# A nanobody against the loops of a Mangrovibacterium barrel protein

A proline sits between a serine and a threonine in one loop of the target, its ring offering a small, rigid, nonpolar surface in an otherwise polar stretch. The target is an outer membrane protein with a beta-barrel domain from Mangrovibacterium, and the sequence used may cover just one domain. The binder was a 113-residue nanobody. All structures and changes in binding described here were computed, and none was measured.

Target sequence: MKKIIGLAVVLIWALSTQAQGEKIGLRVGYQNTMMKVDGSKIGDTGSSFFLNVYKDARIIPFLFVHSGLQYSQAKADISGDNYTINYLGAPVGLKAKLGPVYGLAGATFNVKLSEKNSPTGDDAKWYDTNTFVGLGFNILMLNIEGRYSWGLTDINSGIHNDAFQIGLGIRF

Starting nanobody: QVQLQESGGGLVQPGGSLRLSCAASGTIIKDRFMGWYRQAPGKERELVASIFKKDYQKYAESVEGRFTISRDNVKNTLYLQMNSLKPEDTAMYYCRDFNSGSWGQGTQVTVSS

Predicted structure:
Amino acid sequence: MKKIIGLAVVLIWALSTQAQGEKIGLRVGYQNTMMKVDGSKIGDTGSSFFLNVYKDARIIPFLFVHSGLQYSQAKADISGDNYTINYLGAPVGLKAKLGPVYGLAGATFNVKLSEKNSPTGDDAKWYDTNTFVGLGFNILMLNIEGRYSWGLTDINSGIHNDAFQIGLGIRF
Amino acid sequence: QVQLQESGGGLVQPGGSLRLSCAASGTIIKDRFMGWYRQAPGKERELVASIFKKDYQKYAESVEGRFTISRDNVKNTLYLQMNSLKPEDTAMYYCRDFNSGSWGQGTQVTVSS
């Protein structure tokens, strides 16, 4: 039931884009996660990847509502093992463009797909939320974008995920 | 219910050593996420040392190389060995079990000449 509803929501979102003539963008790149307790890192940062499908809906010529679907991996080296959590998330925010340069800010709601090597003896919560800011450059149909996110959720025994992302995108 | 009781605090001269103990009941401490906090008068509580699954340890910069966190799974007790103590280490020290969120009552450490 829930899996069918989730698939339907994604399909409706994608079909709405096509029906309105809006273009879908794809971004892929590098993620560096910092897991923190009370503001202090609890291990070495981990390197991983993300894949993002997005659309920008114009409000006015230079301002857009940004929404998407993101697969991302949060990873940190704790306890001699890589604590790894795979997420499926929905970033939503505002994007402002000035010529080829753009900035954006928003929030992401993530659900946990899987988890390995918890350092606490407990599993992470099924969800994780963050707020993010980003800066990017458009080159024709391509873009280069960096994002920084701050974790808002205690995912596991006081742990919060902060992350930096840098990636390349293409809009059709 | 997890209960934590600290002991081993006291008055010590600069350069001295103390070992704090945190006896736990209501859980087995093996592989749990636990730590030591301290709170100096008029300041916020700060995390000084933590211990994770497989006894991986993490320390605040101000105490690294001087403090050692450890646990004895037979006695179900968490320790903080504090060496080369300085007057700025003076604080109430608290044991915490992060998995349950429980705190101990604290033990006072005073470093003065």
């Amino acid at each position: 039931m829930k899996k069918i509803i989730g698939l339907a929501v994604v399909l409706i979102w994608a079909l709405s884009t096509q029906a309105q003539g809006e273009k879908i963008g794809l971004r892929v790149g590098y993620q560096n996660t910092m897991m923190k307790v009370d503001g202090s890192k609890i291990g070495d940062t981990g390197s991983s990847f993300f894949l993002n499908v997005y659309k920008d809906a114009r409000i006015i010529p230079f301002l857009f509502v940004h929404s998407g679907l993101q697969y991302s991996q949060a990873k940190a080296d704790i306890s001699g093992d890589n604590y790894t959590i795979n997420y499926l998330g929905a970033p939503v925010g505002l994007k402002a463009k000035l010529g080829p340069v753009y900035g954006l800010a928003g929030a992401t709601f993530n659900v946990k797909l899987s988890e390995k090597n918890s350092p606490t003896g407990d599993d992470a919560k099924w969800y994780d939320t963050n707020t993010f800011v980003g800066l990017g450059f458009n080159i024709l149909m391509l873009n280069i974008e960096g994002r920084y996110s701050w974790g808002l959720t205690d995912i596991n025994s006081g742990i919060h995920n902060d992350a930096f992302q840098i990636g390349l995108g293409i809009r059709f | 219910q997890v209960q934590l009781q600290e002991s081993g605090g006291g008055l010590v001269q600069p350069g001295g050593s103390l070992r704090l103990s945190c006896a736990a009941s209501g859980t087995i401490i093996k592989d749990r996420f636990m730590g030591w906090y301290r709170q100096a008068p008029g300041k916020e509580r700060e995390l000084v040392a933590s211990i994770f699954k497989k006894d991986y340890q993490k320390y605040a910069e101000s105490v690294e190389g001087r403090f050692t966190i450890s646990r004895d799974n037979v006695k179900n007790t968490l320790y903080l060995q504090m060496n080369s103590l300085k007057p700025e280490d003076t604080a109430m020290y608290y044991c915490r079990d992060f998995n349950s969120g429980s705190w101990g009552q604290g033990t006072q450490v005073t470093v003065s000449s």

Numbering runs sequentially along each chain and follows no antibody scheme. Each mutant was made from, and compared with, the best design up to that point, called the parent sequence.

In the starting model, the binder's CDR2 met that proline, Pro119, along with the target's Ile42 and its strand residues Ile78, Ser79 and Asp81. CDR1 and CDR3 reached the target's Val37, Thr120 and Ser157.

## CDR1 and the edge of CDR2

The first edit, p.Asp31Asn, seemed not to matter for predicted binding. The binder's Asp31 only grazed the target's Thr120 and Gly121, and asparagine did the same. Swapping a carboxylate for an amide removes a charge while keeping the shape, and that charge apparently did little here.

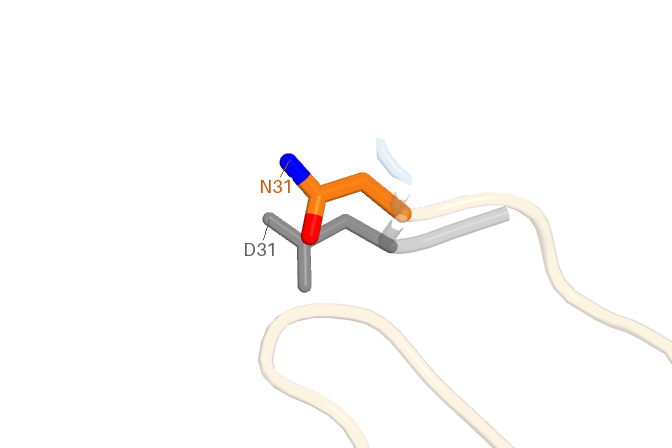
Close-up of p.Asp31Asn, with the old side chain gray and the new one orange; target residues, blue in these close-ups, are too distant to be drawn here. Only one of the repeated predictions is pictured each time, with dashes for its possible hydrogen bonds; the description keeps to bonds found in a majority of the models.

The p.Phe33Pro + p.Tyr56Lys variant was predicted to bind the target far worse. In the parent sequence, Phe33 rested against the target's Val37, Thr120 and Ser157, while Tyr56 lay along its Ile78 and Ser79. The mutant had no reliable placement, so its contacts could not be read. Two aromatic rings went at once, and proline also restricts the backbone, so this mutant alone could not assign blame.

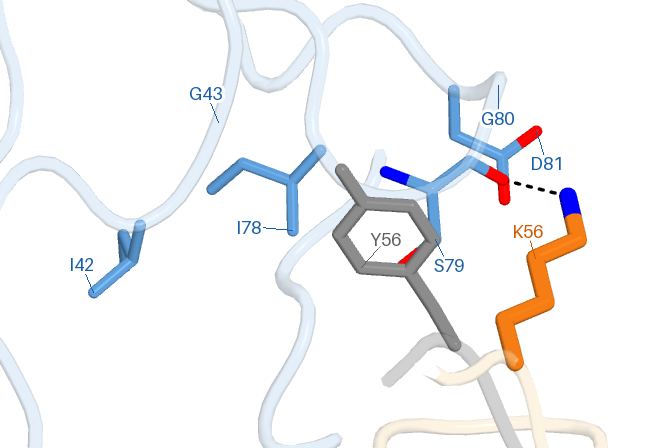
Close-up of p.Tyr56Lys with the target's Ile42, Ile78, Ser79 and Asp81.

## Around the proline loop and the strand

Modeled next was p.Phe52Tyr + p.Asn99Tyr, and it appeared to impair binding severely. The binder's Phe52 had nestled among the target's Ile42, Ile78 and Pro119, and Asn99 had hydrogen-bonded to the target's Asp122 and Thr120 backbone. No dependable complex emerged. Either a hydroxyl among nonpolar neighbors or a bulky ring in place of a small amide could have been responsible.

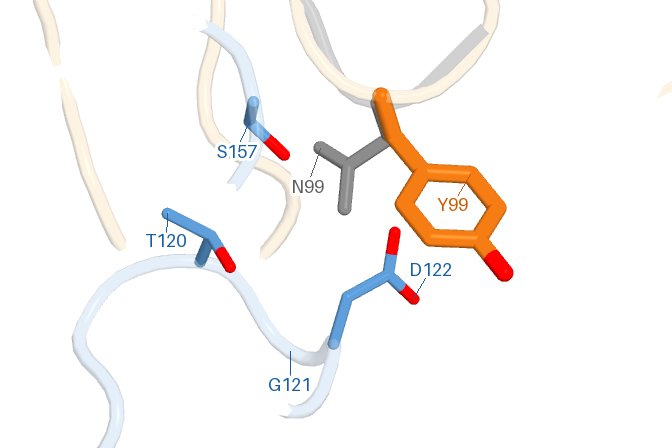
Close-up of p.Asn99Tyr, laid onto the earlier design's pose, with the target's Thr120, Gly121, Asp122 and Ser157.

With p.Phe52Tyr + p.Phe98Ala, the binder was expected to hold the target much less firmly. Besides altering the ring beside Pro119, this pair removed the CDR3 ring that had leaned on the target's Val37 and Ser157. Again the binder found no clear position. Tyrosine at 52 was common to this mutant and the previous one, which made it a suspect without isolating it.

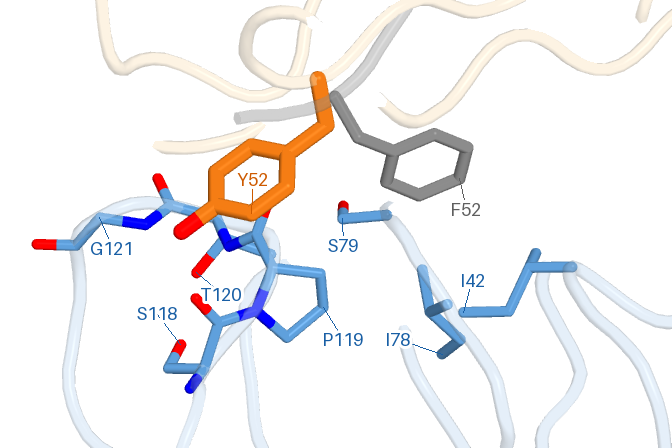
Close-up of p.Phe52Tyr, laid onto the earlier design's pose, with the target's Ile42, Ile78 and Pro119.

The pair p.Tyr56Lys + p.Arg96Ala seemed to help predicted binding. Where Tyr56 had simply lain against the target's Ile78 and Ser79, Lys56 kept touching Ser79, hydrogen-bonded to its backbone and formed a salt bridge with Asp81. Lysine suits such a spot, with a hydrocarbon stem to lie along the strand and a charged tip to reach the acid. The binder's Gln57 also gained a backbone hydrogen bond to Ser79.

Arg96 had only brushed the target's Asp38, and alanine made no lasting contact. The new bonds suggested lysine as the contributor, though the edits were not separated. Its tolerance here also cast suspicion on Pro33 in the earlier pair. Both edits entered the parent sequence.

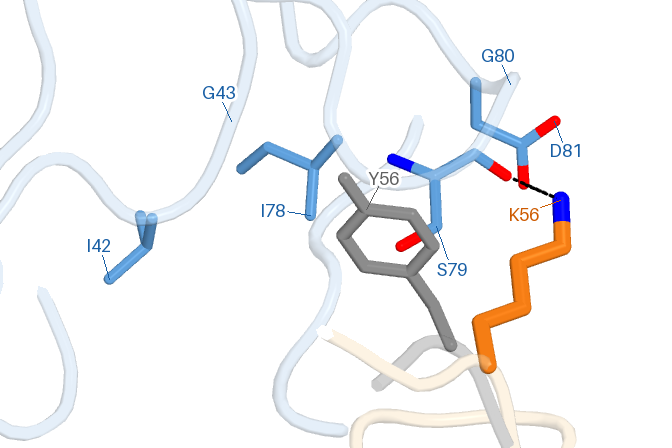
Close-up of p.Tyr56Lys with the target's Ile78, Ser79, Gly80 and Asp81.

The p.Phe52Tyr variant, now a single edit, was computed to bind far worse. Phenylalanine's fit against the target's Ile42, Ile78 and Pro119 gave way to a model with no trustworthy placement. In this parent sequence, one added hydroxyl was enough, perhaps because it lacked room or a bonding partner in the nonpolar patch.

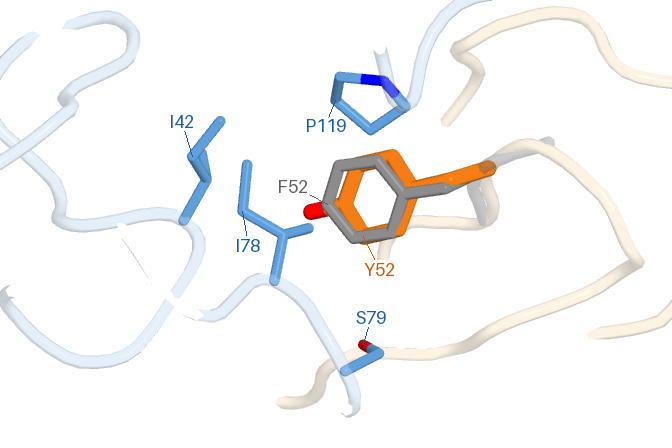
Close-up of p.Phe52Tyr, laid onto the earlier design's pose, with the target's Ile42, Ile78, Ser79 and Pro119.

The next model carried p.Phe52Tyr + p.Lys53Ser, which appeared to weaken binding greatly. The binder's Lys53 had rested on the target's Pro119 and shared a backbone-to-backbone hydrogen bond with it. Serine could in principle keep that bond while offering less surface, but the complex was too uncertain to check. Since tyrosine alone had done similar damage, the result showed only that serine did not rescue it.

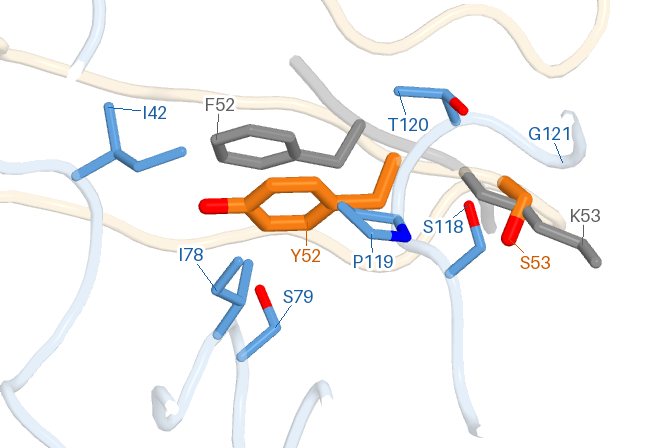
Close-up of p.Phe52Tyr + p.Lys53Ser with the target's Ile42, Ile78, Ser118, Pro119 and Thr120.

## The flanks of CDR1 and CDR2

With p.Arg32Gly + p.Gln57Gly, the binder's predicted hold on the target was much weaker. Arg32 had hardly reached the target's Thr120, and Gln57 had bonded to Ser79 through its own backbone, which glycine retains. The side-chain contacts therefore did not explain why the mutant failed to settle on the target. Added flexibility beside Phe33 and Lys56 was one possibility.

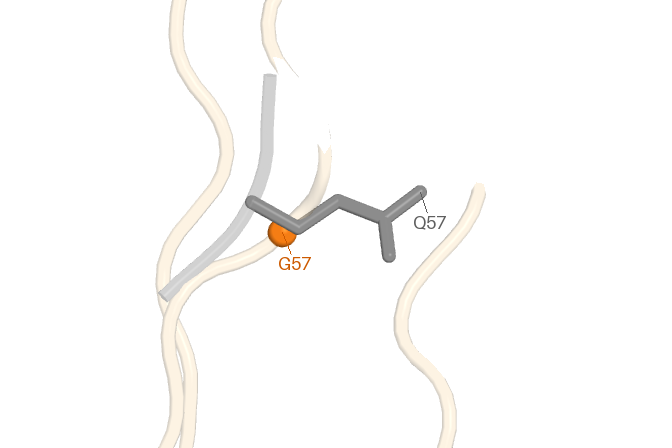
Close-up of p.Gln57Gly, laid onto the earlier design's pose, with no target residue near enough to be drawn.

For p.Arg32His + p.Lys58Glu, the prediction was improved binding. His32 gave up arginine's faint touch on the target's Thr120. Lys58 had rested against the target's Ile42 and Gly43, whereas Glu58 hydrogen-bonded to the backbones of Gly43 and Ser79 and to the Ser79 side chain. A carboxylate can accept bonds from backbone amides and hydroxyls, as lysine cannot, which plausibly let it bridge loop and strand.

Elsewhere, the binder's Asp31 gained a backbone-to-backbone bond with Gly121, and Phe33 reached the target's Ile42 and Ile159. The binder's Tyr37 lost its hydrogen bond to Asp38, and Asn99 lost its bond to Thr120. The gain belonged to the pair, and both edits were carried forward.

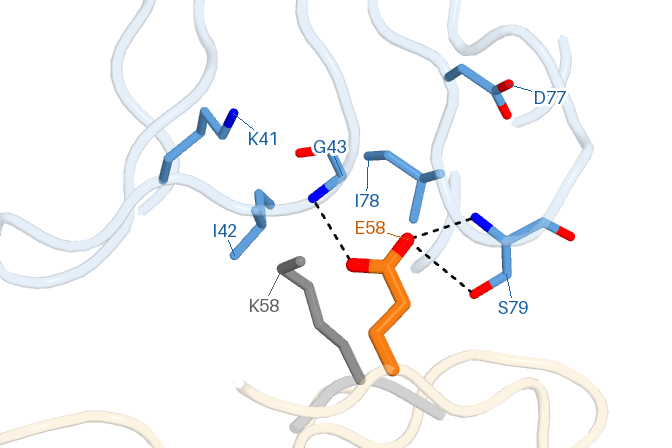
Close-up of p.Lys58Glu with the target's Ile42, Gly43, Ile78 and Ser79.

## The nonpolar patches

Made in this updated parent sequence, the p.Phe52Tyr variant was predicted to bind about as well. Tyrosine kept the target's Ile78 and Pro119 but lost Ile42, and the binder's Glu58 lost its bond to the Ser79 side chain. The hydroxyl was thus not forbidden outright. Perhaps the revised interface could absorb an imperfect fit that the earlier one could not. Phenylalanine stayed.

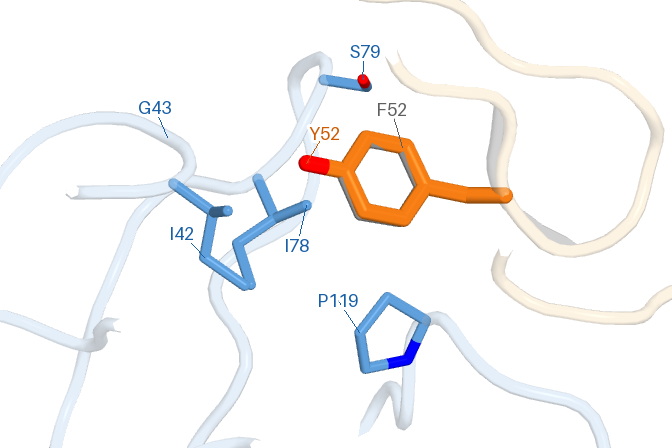
Close-up of p.Phe52Tyr with the target's Ile42, Gly43, Ile78, Ser79 and Pro119.

When p.Phe52Leu was modeled, it appeared to impair binding sharply. Leucine also kept the target's Ile78 and Pro119 and lost Ile42, but the surrounding interface shifted more. The binder lost the bonds from Asp31 to Gly121 and from Glu58 to Gly43, along with the contact of Lys53 with Thr120.

New hydrogen bonds from the binder's Tyr37 and Leu47 to the target's Val37 and Ser40, and a contact between Glu58 and Ile78, did not compensate. Since tyrosine had lost Ile42 without penalty in the same parent sequence, the likelier distinction was the flat aromatic ring, which stacks well against proline.

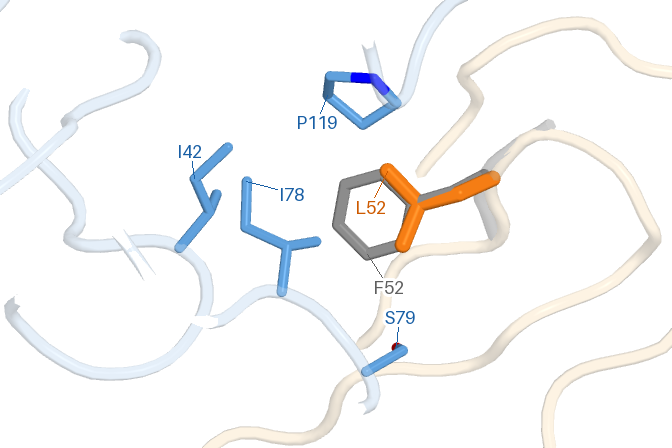
Close-up of p.Phe52Leu with the target's Ile42, Ile78, Ser79 and Pro119.

With p.Phe33Asn, the binder was expected to grip the target far less firmly. Phe33 had spanned the target's Val37, Ile42, Thr120 and Ile159, and the asparagine mutant had no convincing bound position. A short polar amide probably could not cover this largely nonpolar surface, a reading consistent with the earlier proline mutant.

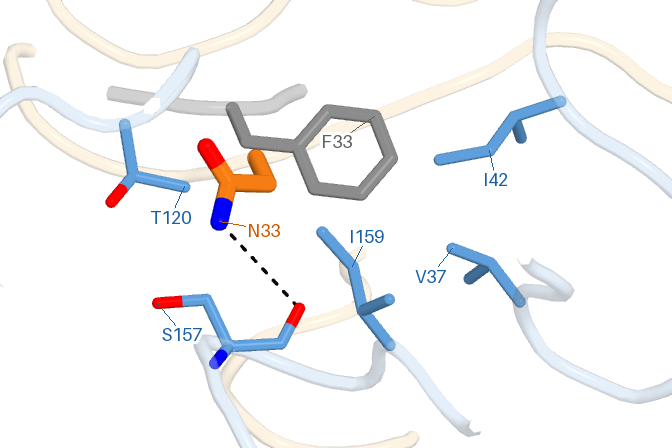
Close-up of p.Phe33Asn with the target's Val37, Ile42, Thr120, Ser157 and Ile159.

## CDR3 and its partners in CDR2

The combination p.Lys56Val + p.Phe98Thr seemed to hurt predicted binding badly. Lys56 had touched the target's Ser79 and paired with Asp81, while Phe98 had lain against its Val37 and Ser157. The mutant could not be placed reliably. Valine cannot form the salt bridge, and threonine replaces a ring with a short branched side chain, but their effects could not be separated.

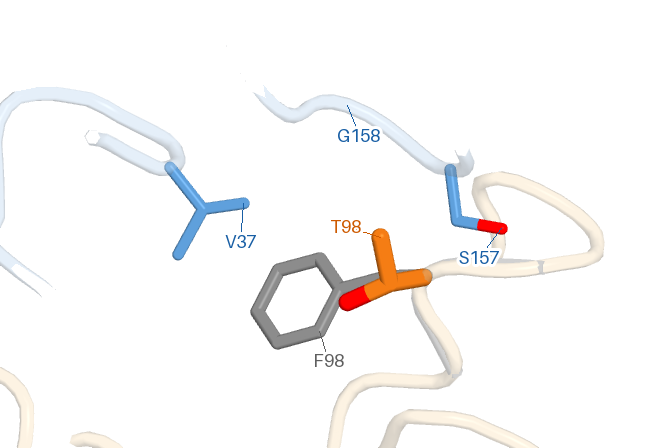
Close-up of p.Phe98Thr, laid onto the earlier design's pose, with the target's Val37, Ser157 and Gly158.

The p.Phe98Gly variant was predicted to bind the target better, and it became the parent sequence. Glycine surrendered the ring's contact with the target's Val37 and only skimmed Ser157 and Gly158. The binder's Leu47 gained a backbone hydrogen bond to Ser40, while Phe33 lost Ile159 and Lys53 stopped resting on Pro119.

These contacts did not readily explain the gain, though less bulk or a freer backbone may have let the binder settle differently. The ring was evidently dispensable here. Alanine and threonine had been tried only alongside other edits, so their own effects remained unknown.

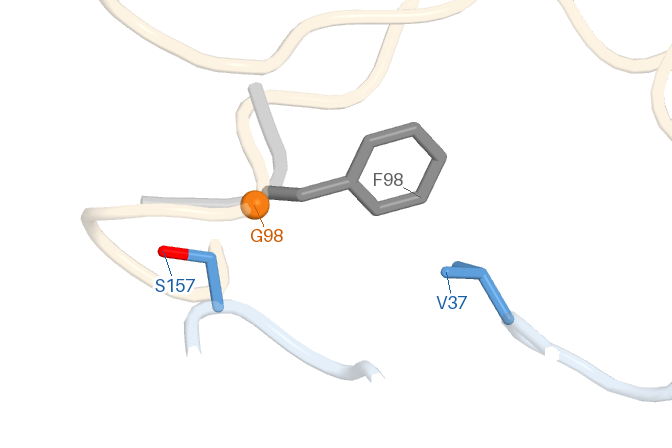
Close-up of p.Phe98Gly with the target's Val37 and Ser157.

In the model of p.Phe52Arg + p.Asn99Leu, binding appeared to be heavily impaired. Arginine replaced the ring that sat among the target's Ile42, Ile78 and Pro119 with a charged group, and leucine could not reproduce the hydrogen bond from Asn99 to the target's Asp122. No credible arrangement emerged, and either mismatch could have caused that.

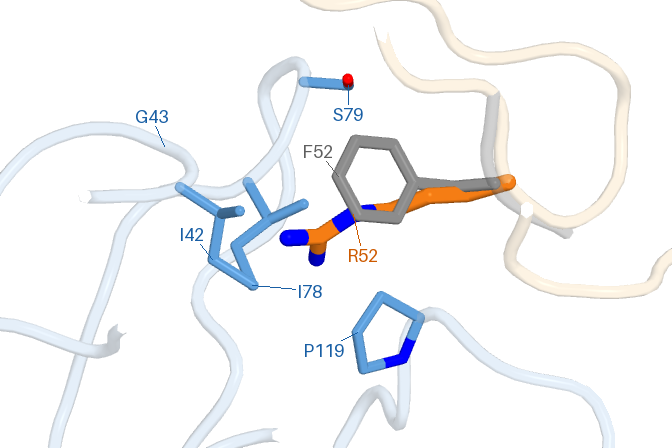
Close-up of p.Phe52Arg, laid onto the earlier design's pose, with the target's Ile42, Ile78, Ser79 and Pro119.

## The whole interface

The best design carried p.Arg32His + p.Tyr56Lys + p.Lys58Glu + p.Arg96Ala + p.Phe98Gly. It was predicted to bind far better than the starting nanobody, and its interface was modeled with confidence.

Final nanobody: QVQLQESGGGLVQPGGSLRLSCAASGTIIKDHFMGWYRQAPGKERELVASIFKKDKQEYAESVEGRFTISRDNVKNTLYLQMNSLKPEDTAMYYCADGNSGSWGQGTQVTVSS

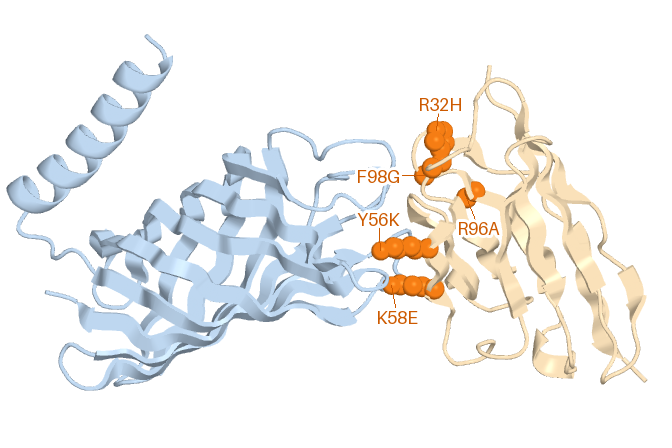
The final complex, with the target pale blue, the binder pale orange and the side chains that differ from the start shown as orange spheres.

The predictions favored a nonpolar center built on two phenylalanines: the binder's Phe33 against the target's Val37, Ile42 and Thr120, and Phe52 against Ile42, Ile78 and Pro119. Around it, the favored designs had polar partners, with Lys56 for the target's Asp81, Glu58 for Gly43 and Ser79, and Asn99 for Asp122, although none of these was tested singly.

Backbone bonds from the binder's Asp31 and Lys53 held the proline loop in the final model. The framework took part too, with Arg45 forming a salt bridge to the target's Asp38, Tyr37 and Trp103 resting against that same acid, and Leu47 meeting Ser40. At binder position 98, glycine was preferred to phenylalanine.

The predictions argued against asparagine at binder position 33 and leucine at 52, and tyrosine at 52 was neutral at best. Proline at 33, arginine at 52, valine at 56, tyrosine or leucine at 99, and glycines at 32 and 57 appeared only in poorly faring pairs, which makes them choices to treat with caution.